# Designing a minibinder against BrxF

A helical phenylalanine, with leucines and an arginine for neighbours, marks one end of this site on BrxF, a BREX-3 system P-loop-containing protein from Clostridia. An acidic loop borders another side.

Target: MKEKVMGATFKFSSMNKVEIEKLMKPLILCVRQDKITSYISEYNVLSVNGLLSKNLLRYEFDKRSIFITDEFNKIIDNINDPILIKDFEILFDPAFQLDVLKLFIMANRKKRVTVLWCGKYKNGRLIFAEPEYEDYKSYNISDYDISCIV

Starting minibinder, 72 residues: MDKEAFEFTLKILVKLFDALEDYKNGKITKEELIKILEKILEEVKENKELLKKYSFDLKNYVKSVLEEYKKQ

Co-folded model of the target and the binder:
């Protein structure tokens, strides 16, 4: 019997709220926020860029990559679930060498997490930036325990 | 991002989101917020050479936020 859980992609327009609620979590939303307002209206919004930047400025430059995961987790610990994570472009900086999807999966083990993806979806992949940029990332959705809504 | 660009970016993001939080909490008016966002945008424009080579376009990010509140 197979024990691996595989990520999947679903079209928002073909699903009702009950179907979305039954999906494996975390949810990764690649839809405009105005289309999902009623779904996320009860969520506590976490804008990562501001809070995390403030916390990182307490460290010297070369220490930030060492503590980034701990600082992110402290932010999650201080927000009541359910949490909508948005505005997290700073996490893709190559100095951190983070698997950002895994970071969200781990957060979802502690609290109910939904993510508003700040990049794009293409051909089964979640993408941030373009290949020529230092902060480029491309994630194969099927390799992660997530449900991606497009 | 190099060290100087990263430090600048963090400081701008703190200024931006602190201002947004102050507005949402009623500590400043929309006019005061717009004025702060305009100053932040100018600061980013003055440092555009430092910021090139990264897809996270801080200038357009700040500009988009500013334009959103001007439309209200």
């Amino acid at each position: 019997m197979k024990e691996k859980v595989m990520g999947a992609t679903f079209k928002f327009s073909s699903m009702n709220k009950v179907e979305i609620e039954k999906l494996m979590k975390p949810l990764i939303l690649c839809v405009r926020q105005d289309k999902i307002t009623s779904y996320i209206s009860e969520y506590n919004v976490l804008s990562v860029n501001g809070l995390l930047s403030k916390n990182l400025l307490r460290y010297e430059f070369d220490k930030r990559s060492i503590f980034i995961t701990d600082e992110f987790n402290k932010i999650i610990d201080n927000i009541n679930d359910p949490i909508l994570i948005k505005d997290f472009e700073i996490l893709f900086d190559p100095a951190f060498q983070l698997d950002v999807l895994k970071l969200f999966i781990m957060a979802n083990r502690k609290k109910r997490v939904t993510v508003l993806w700040c990049g794009k979806y293409k051909n089964g992949r979640l993408i941030f930036a373009e290949p020529e940029y230092e902060d480029y990332k491309s994630y194969n959705i099927s390799d992660y325990d997530i449900s991606c809504i497009v | 991002m190099d060290k100087e660009a990263f430090e600048f970016t963090l400081k701008i993001l703190v200024k931006l989101f602190d201002a947004l939080e102050d507005y949402k909490n009623g500590k400043i008016t929309k006019e005061e917020l717009i004025k702060i966002l305009e100053k932040i945008l100018e600061e980013v424009k003055e440092n555009k050479e430092l910021l090139k080579k990264y897809s996270f376009d801080l200038k357009n990010y700040v500009k988009s936020v500013l334009e959103e509140y001007k439309k209200q």

Every structure here is computed, and every change in binding is predicted rather than measured.

The binder's first helix lies along the target's N49 to R64 stretch, while its loop around Y54 to F56 reaches the target's E89 and Y133 to D135. All substitutions are in the binder, and each mutant is made from and compared with the incumbent, the best design so far.

## V14I

What does one extra carbon do in the first helix?

Result: V14I ranks far lower. Isoleucine keeps valine's contacts with target S53 and K54 and reaches L57, but binder L10 loses target L56 and binder K11 loses L57. The added bulk may prop the helix away.

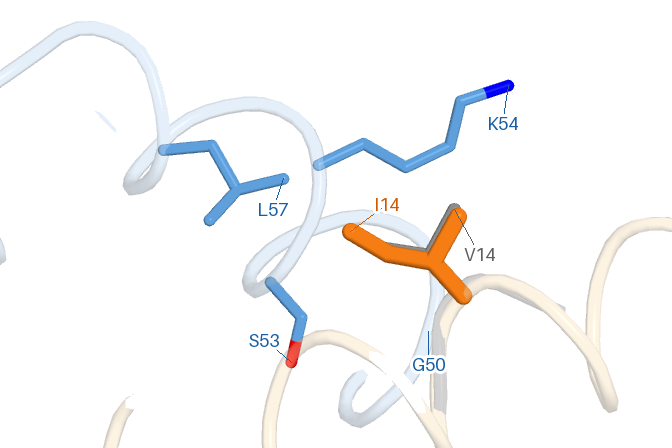
V14I beside target S53, K54 and L57, with the old side chain gray, the new one orange and target residues blue. The close-ups each come from a single predicted structure, whose polar contacts are dashed; some don't hold up in repeat predictions, and the text doesn't count them.

## K11F

How does an aromatic ring fare in place of this first-helix lysine?

Result: K11F ranks worse. Both side chains rest against target L57, so the ring finds no new partner, and the contacts leave the decline unexplained.

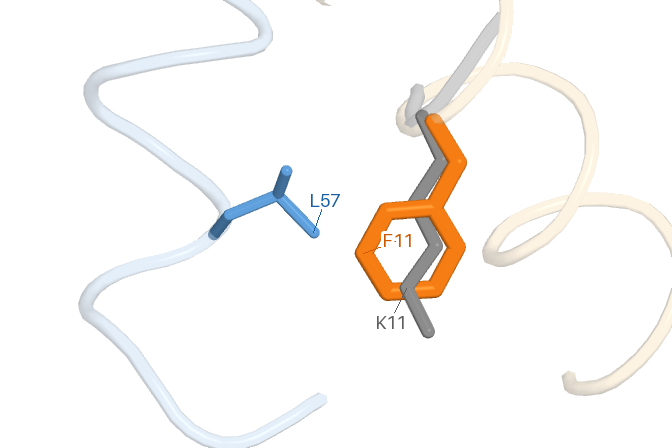
K11F with target L57.

## D18F

Does the first helix need its aspartate at 18?

Result: With D18F, predicted binding is essentially unchanged. The salt bridge to target K54 gives way to packing against the same lysine, whose hydrocarbon stem may compensate for the lost charge pair.

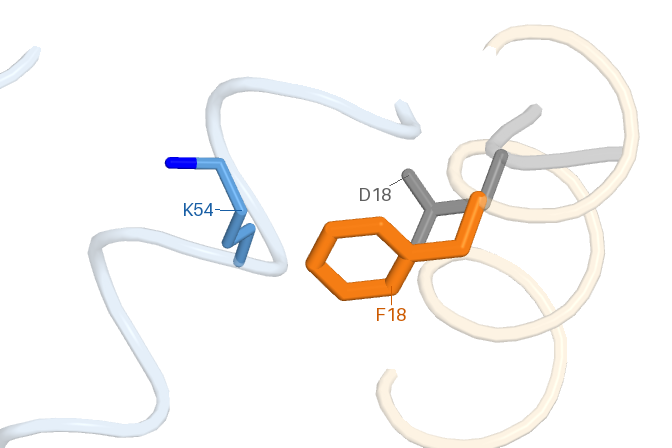
D18F with target K54.

## L10W+V14Q

What happens when two positions a helical turn apart both grow?

Result: L10W+V14Q underperforms badly in silico. Tryptophan keeps most of leucine's partners but exchanges target R64 for F96, while glutamine exchanges target S53 for L57. Crowding is plausible, though neither substitution can be blamed individually.

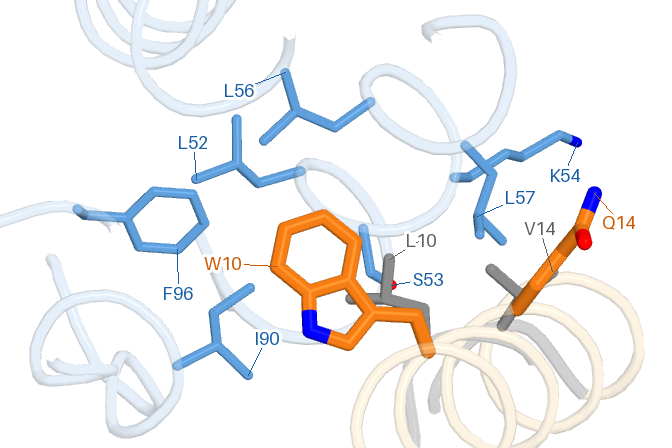
L10W+V14Q among target S53, K54, L56, L57, I90 and F96.

## L10S+F56K

Can polar residues replace hydrophobic ones in both helix and loop?

Result: L10S+F56K is inferior by the score. Leucine touches target S53, L56, L57, R64 and I90, whereas serine reaches only L57. Lysine gives up phenylalanine's packing on target E89 and merely grazes Y133. Either loss could be responsible.

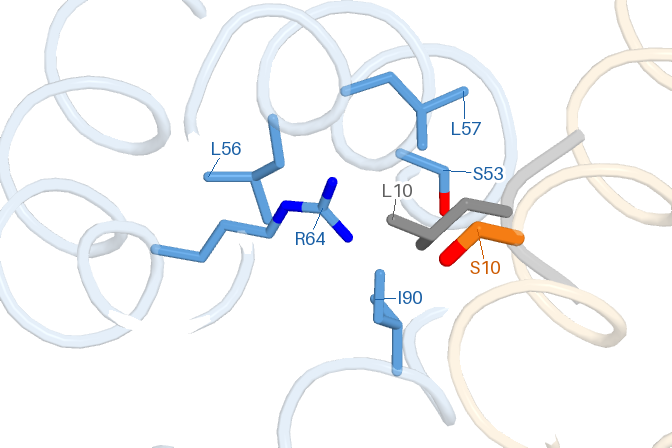
L10S with target S53, L56, L57, R64 and I90.

## K3L+Y54R

What if a positive charge leaves the first helix and another appears in the loop?

Result: K3L+Y54R ranks far worse. Leucine meets target F61 as lysine did. Arginine abandons tyrosine's hydrogen bond and packing with target E134 for a salt bridge to D93, which loses its backbone hydrogen bond with binder M1. That rearrangement looks costly, but the substitutions are not tested apart.

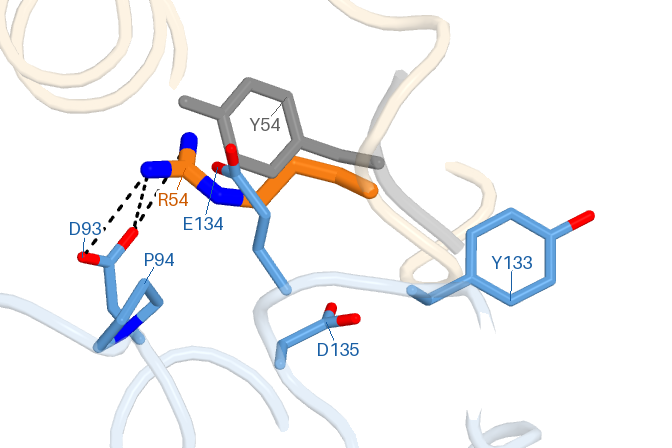
Y54R near target D93, Y133, E134 and D135.

## L13K

How does a charge fare midway along the first helix?

Result: L13K sharply reduces predicted binding. Lysine touches target N49 as leucine does, but binder F6, L10 and F17 lose target I90, L56 and N49, respectively. A partly buried charge without a partner is a likely cause.

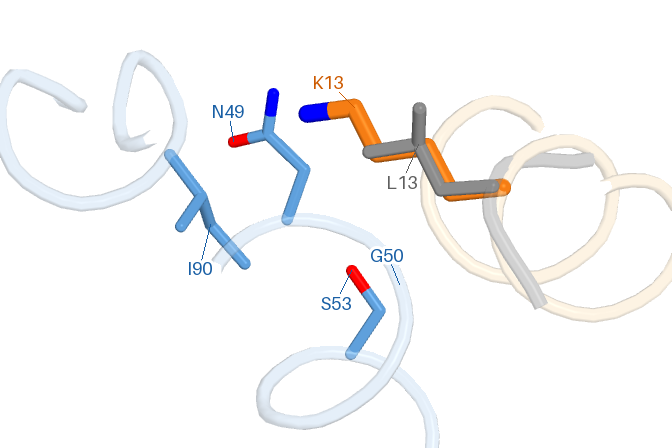
L13K among target N49, G50, S53 and I90.

## V14A

What does a smaller side chain do at 14?

Result: V14A ranks higher and becomes the incumbent. Alanine lets go of target S53 and keeps K54, while binder F17 shifts off target N49 and gains L51 and K54. Taken with the larger isoleucine and glutamine, this suggests that the helix seats best with little bulk here.

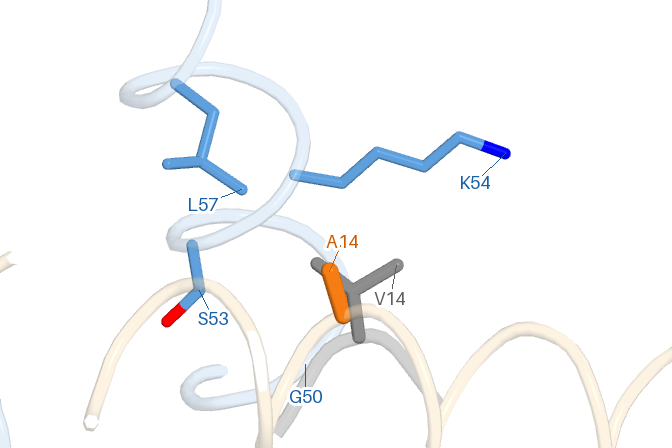
V14A beside target S53, K54 and L57.

## L13K with A14

Does lysine at 13 behave differently next to alanine?

Result: L13K again ranks far lower. Target N49 and S53 remain its neighbours, but binder F56 loses its backbone hydrogen bond to target D135, and binder Y61 loses packing on N49 and D87. The same outcome on both backgrounds supports keeping this position nonpolar.

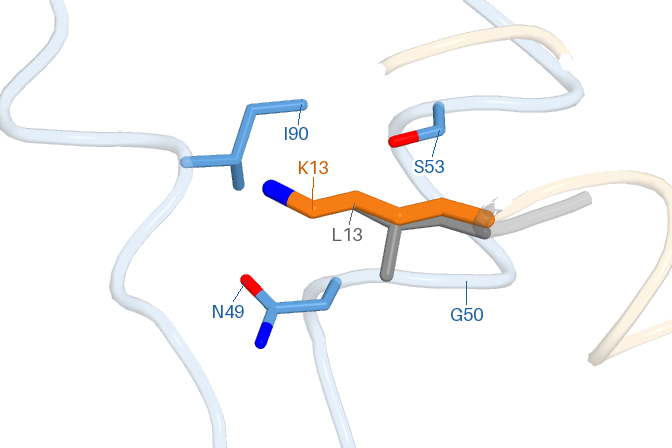
L13K with target N49, G50, S53 and I90.

## S55E

What does a longer, acidic side chain do in the loop?

Result: S55E ranks about level with the incumbent. Glutamate adds target F128 to serine's partners, A129 and Y133, and keeps the backbone hydrogen bond to D135. The extra contact brings no evident benefit.

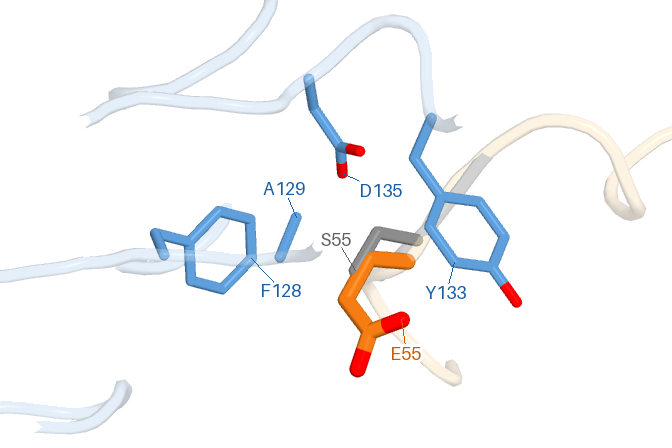
S55E with target F128, A129, Y133 and D135.

## F56L

Must loop position 56 be aromatic?

Result: F56L leaves predicted binding about the same. Leucine retains target E89 but loses I90 and the backbone hydrogen bond to D135, which gains a hydrogen bond from binder S55. An aliphatic side chain seems sufficient.

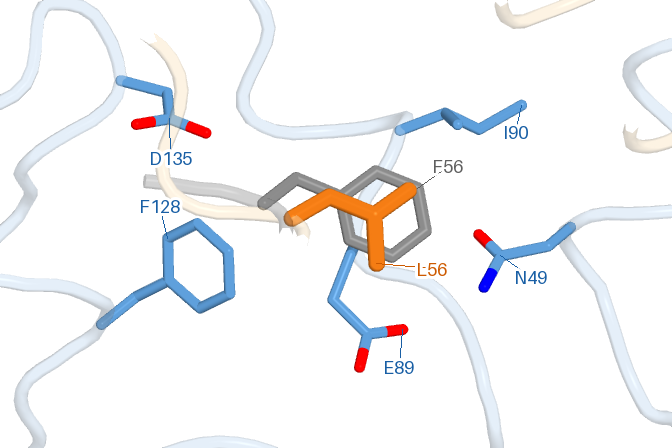
F56L near target E89, I90 and D135.

## L10K

How does lysine compare with leucine at 10?

Result: L10K underperforms in silico. Lysine keeps target S53 and L57, swaps R64 for I90 and forms a salt bridge with D93. That bridge probably fails to repay the cost of placing a charge among hydrophobic residues.

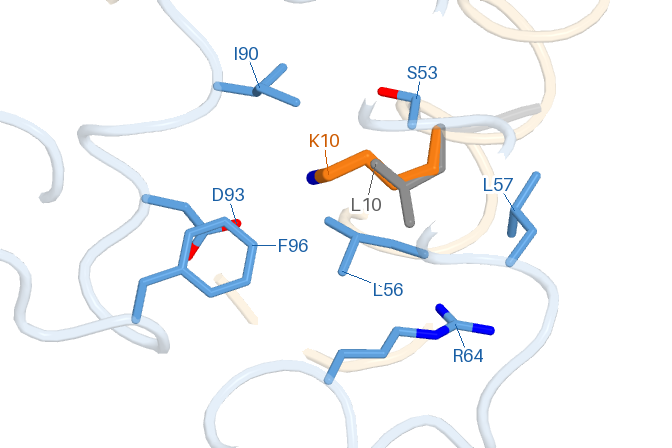
L10K among target S53, L57, R64, I90 and D93.

## K3P+Y61L

What follows from proline early in the first helix and leucine in the third?

Result: K3P+Y61L ranks lower. Proline still meets target F61. Leucine makes no lasting contact, giving up tyrosine's hydrogen bond to target N49 and its packing on N49 and D87. The cost could come from that loss or from proline's constrained backbone.

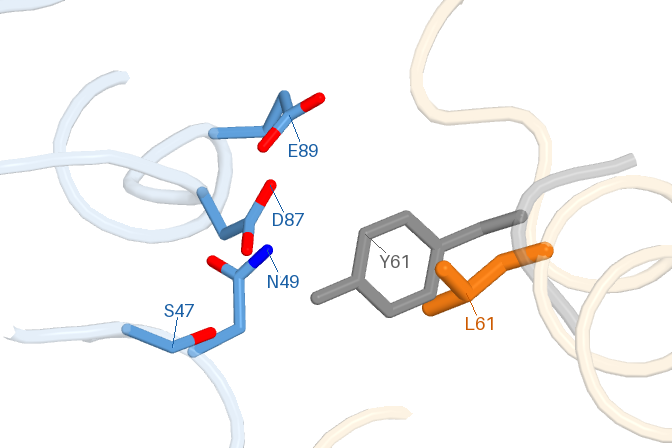
Y61L near target S47, N49, D87 and E89.

## M1R

Does the identity of the binder's first residue matter?

Result: Predicted binding is little changed by M1R. Methionine's packing and backbone hydrogen bond with target D93 disappear, and arginine finds no stable partner. These terminal contacts appear dispensable.

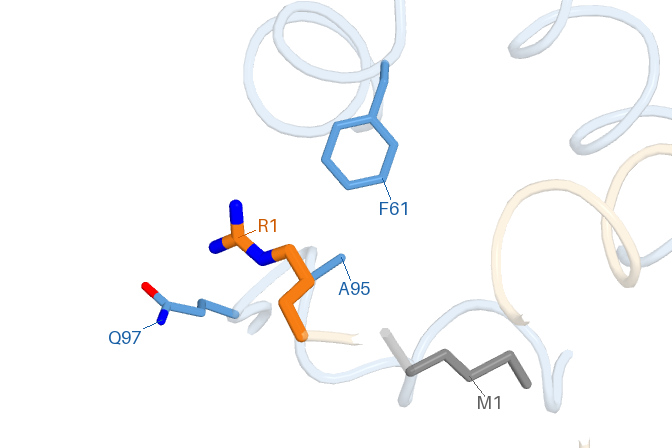
M1R near target F61, A95 and Q97, with the old binder laid onto the new pose.

## K11H

What about a small, polar ring at 11?

Result: K11H ranks much like the incumbent. Histidine takes over lysine's contact with target L57, so the earlier decline with phenylalanine does not extend to every ring.

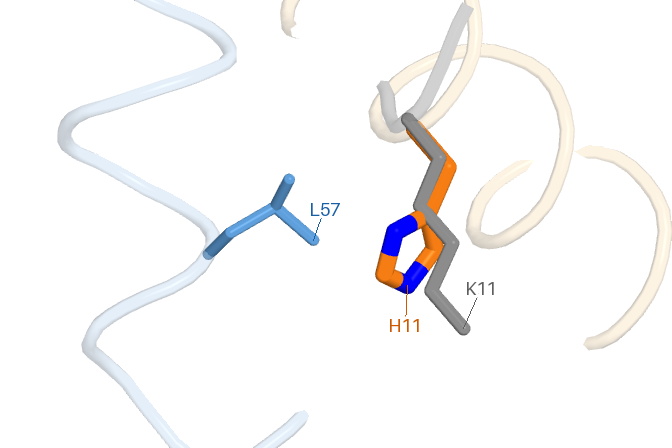
K11H with target L57.

## Y61H

Can histidine stand in for the third helix's tyrosine?

Result: Y61H is on a par by the score. Histidine holds on to neither target N49 nor D87, although binder K53 and S55 gain contacts with target E134 and D135. Losing tyrosine's contacts therefore need not explain the decline with K3P+Y61L.

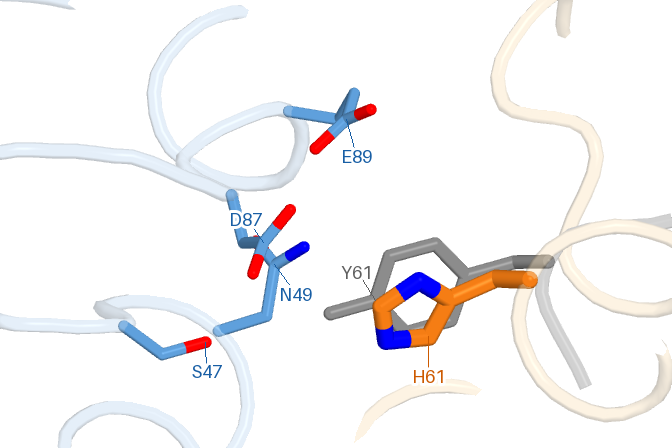
Y61H near target S47, N49, D87 and E89.

## F6L

What happens when leucine replaces the ring at 6?

Result: F6L improves predicted binding and joins A14 in the incumbent. Leucine keeps target F61, D93 and F96, while binder L10 gains target L56 and binder L13 gains I90. The smaller side chain may let its neighbours settle closer.

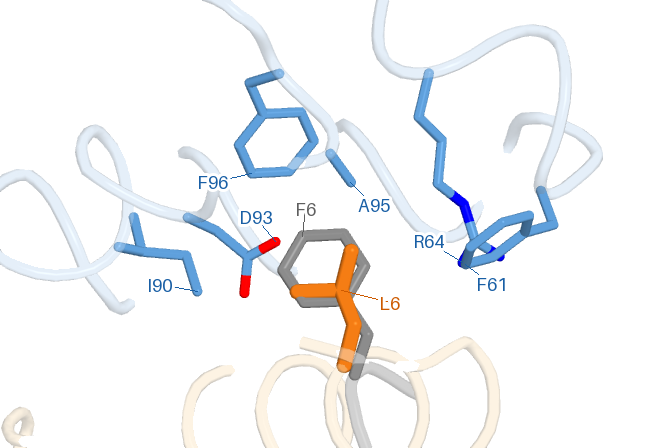
F6L among target F61, I90, D93 and F96.

## K3E+S55G

How does a charge reversal in the helix combine with glycine in the loop?

Result: K3E+S55G outperforms the incumbent in silico, and both substitutions are kept. Glutamate rests on target F61 as lysine did. Glycine sheds serine's packing on target A129 and Y133 but preserves the backbone hydrogen bond to D135. No new contact explains the gain; altered charge or backbone freedom might, but their shares are unknown.

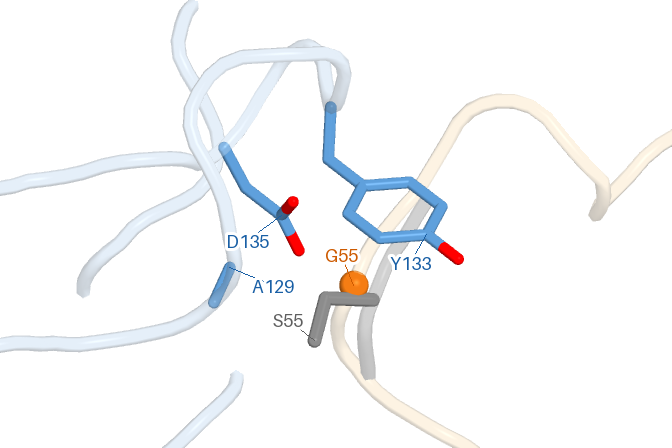
S55G with target A129, Y133 and D135.

## K11A+Y54F

What comes of shortening a lysine and removing a tyrosine's hydroxyl?

Result: K11A+Y54F leaves predicted binding roughly unchanged. Alanine only brushes target L57, where lysine packed. Phenylalanine keeps tyrosine's packing on target E134 and D135 and adds P94. Neither the long side chain nor the hydroxyl looks essential, though opposing effects could cancel.

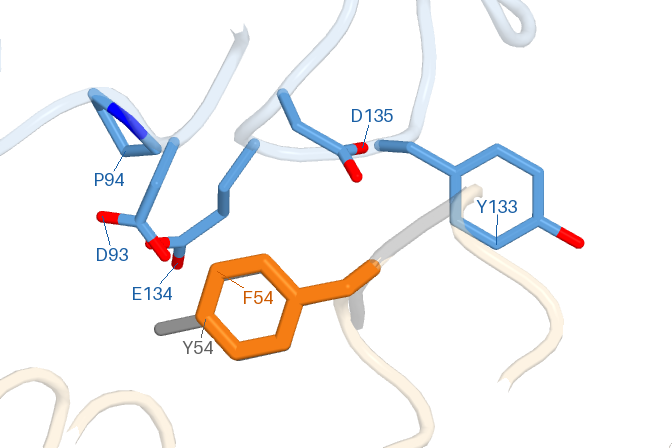
Y54F near target P94, E134 and D135.

## What BrxF asks of a binder

The best design carries K3E+F6L+V14A+S55G. It ranks far higher than the start, and its interface is predicted with confidence.

Final sequence: MDEEALEFTLKILAKLFDALEDYKNGKITKEELIKILEKILEEVKENKELLKKYGFDLKNYVKSVLEEYKKQ

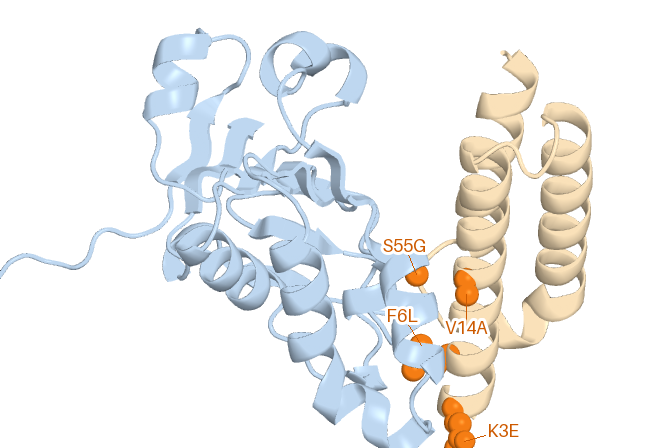
The final complex, with the target pale blue, the binder pale orange and side chains that differ from the start as orange spheres.

The predictions favor a first helix with modestly sized nonpolar side chains. Binder L6 meets target F61 and F96, L10 sits against L56, L57 and I90, and L13 covers N49, S53 and I90. Binder position 14, facing target K54, does best as alanine. Binder F17 and the salt bridge from E7 to target R64 complete this face, though neither residue is varied.

In the binder's loop, the predictions are compatible with an aromatic residue at 54 against target E134 and D135, and phenylalanine or leucine at 56 against E89. Glycine at 55, bonding to target D135 through the backbone, is favored in combination with glutamate at 3. Binder positions 1, 11, 18 and 61 tolerate some change.

The predictions argue against lysine at binder position 10 and especially 13, extra bulk at 14, and phenylalanine at 11. A new salt bridge to target D93 is no assurance of a gain, since both mutants that form one rank lower.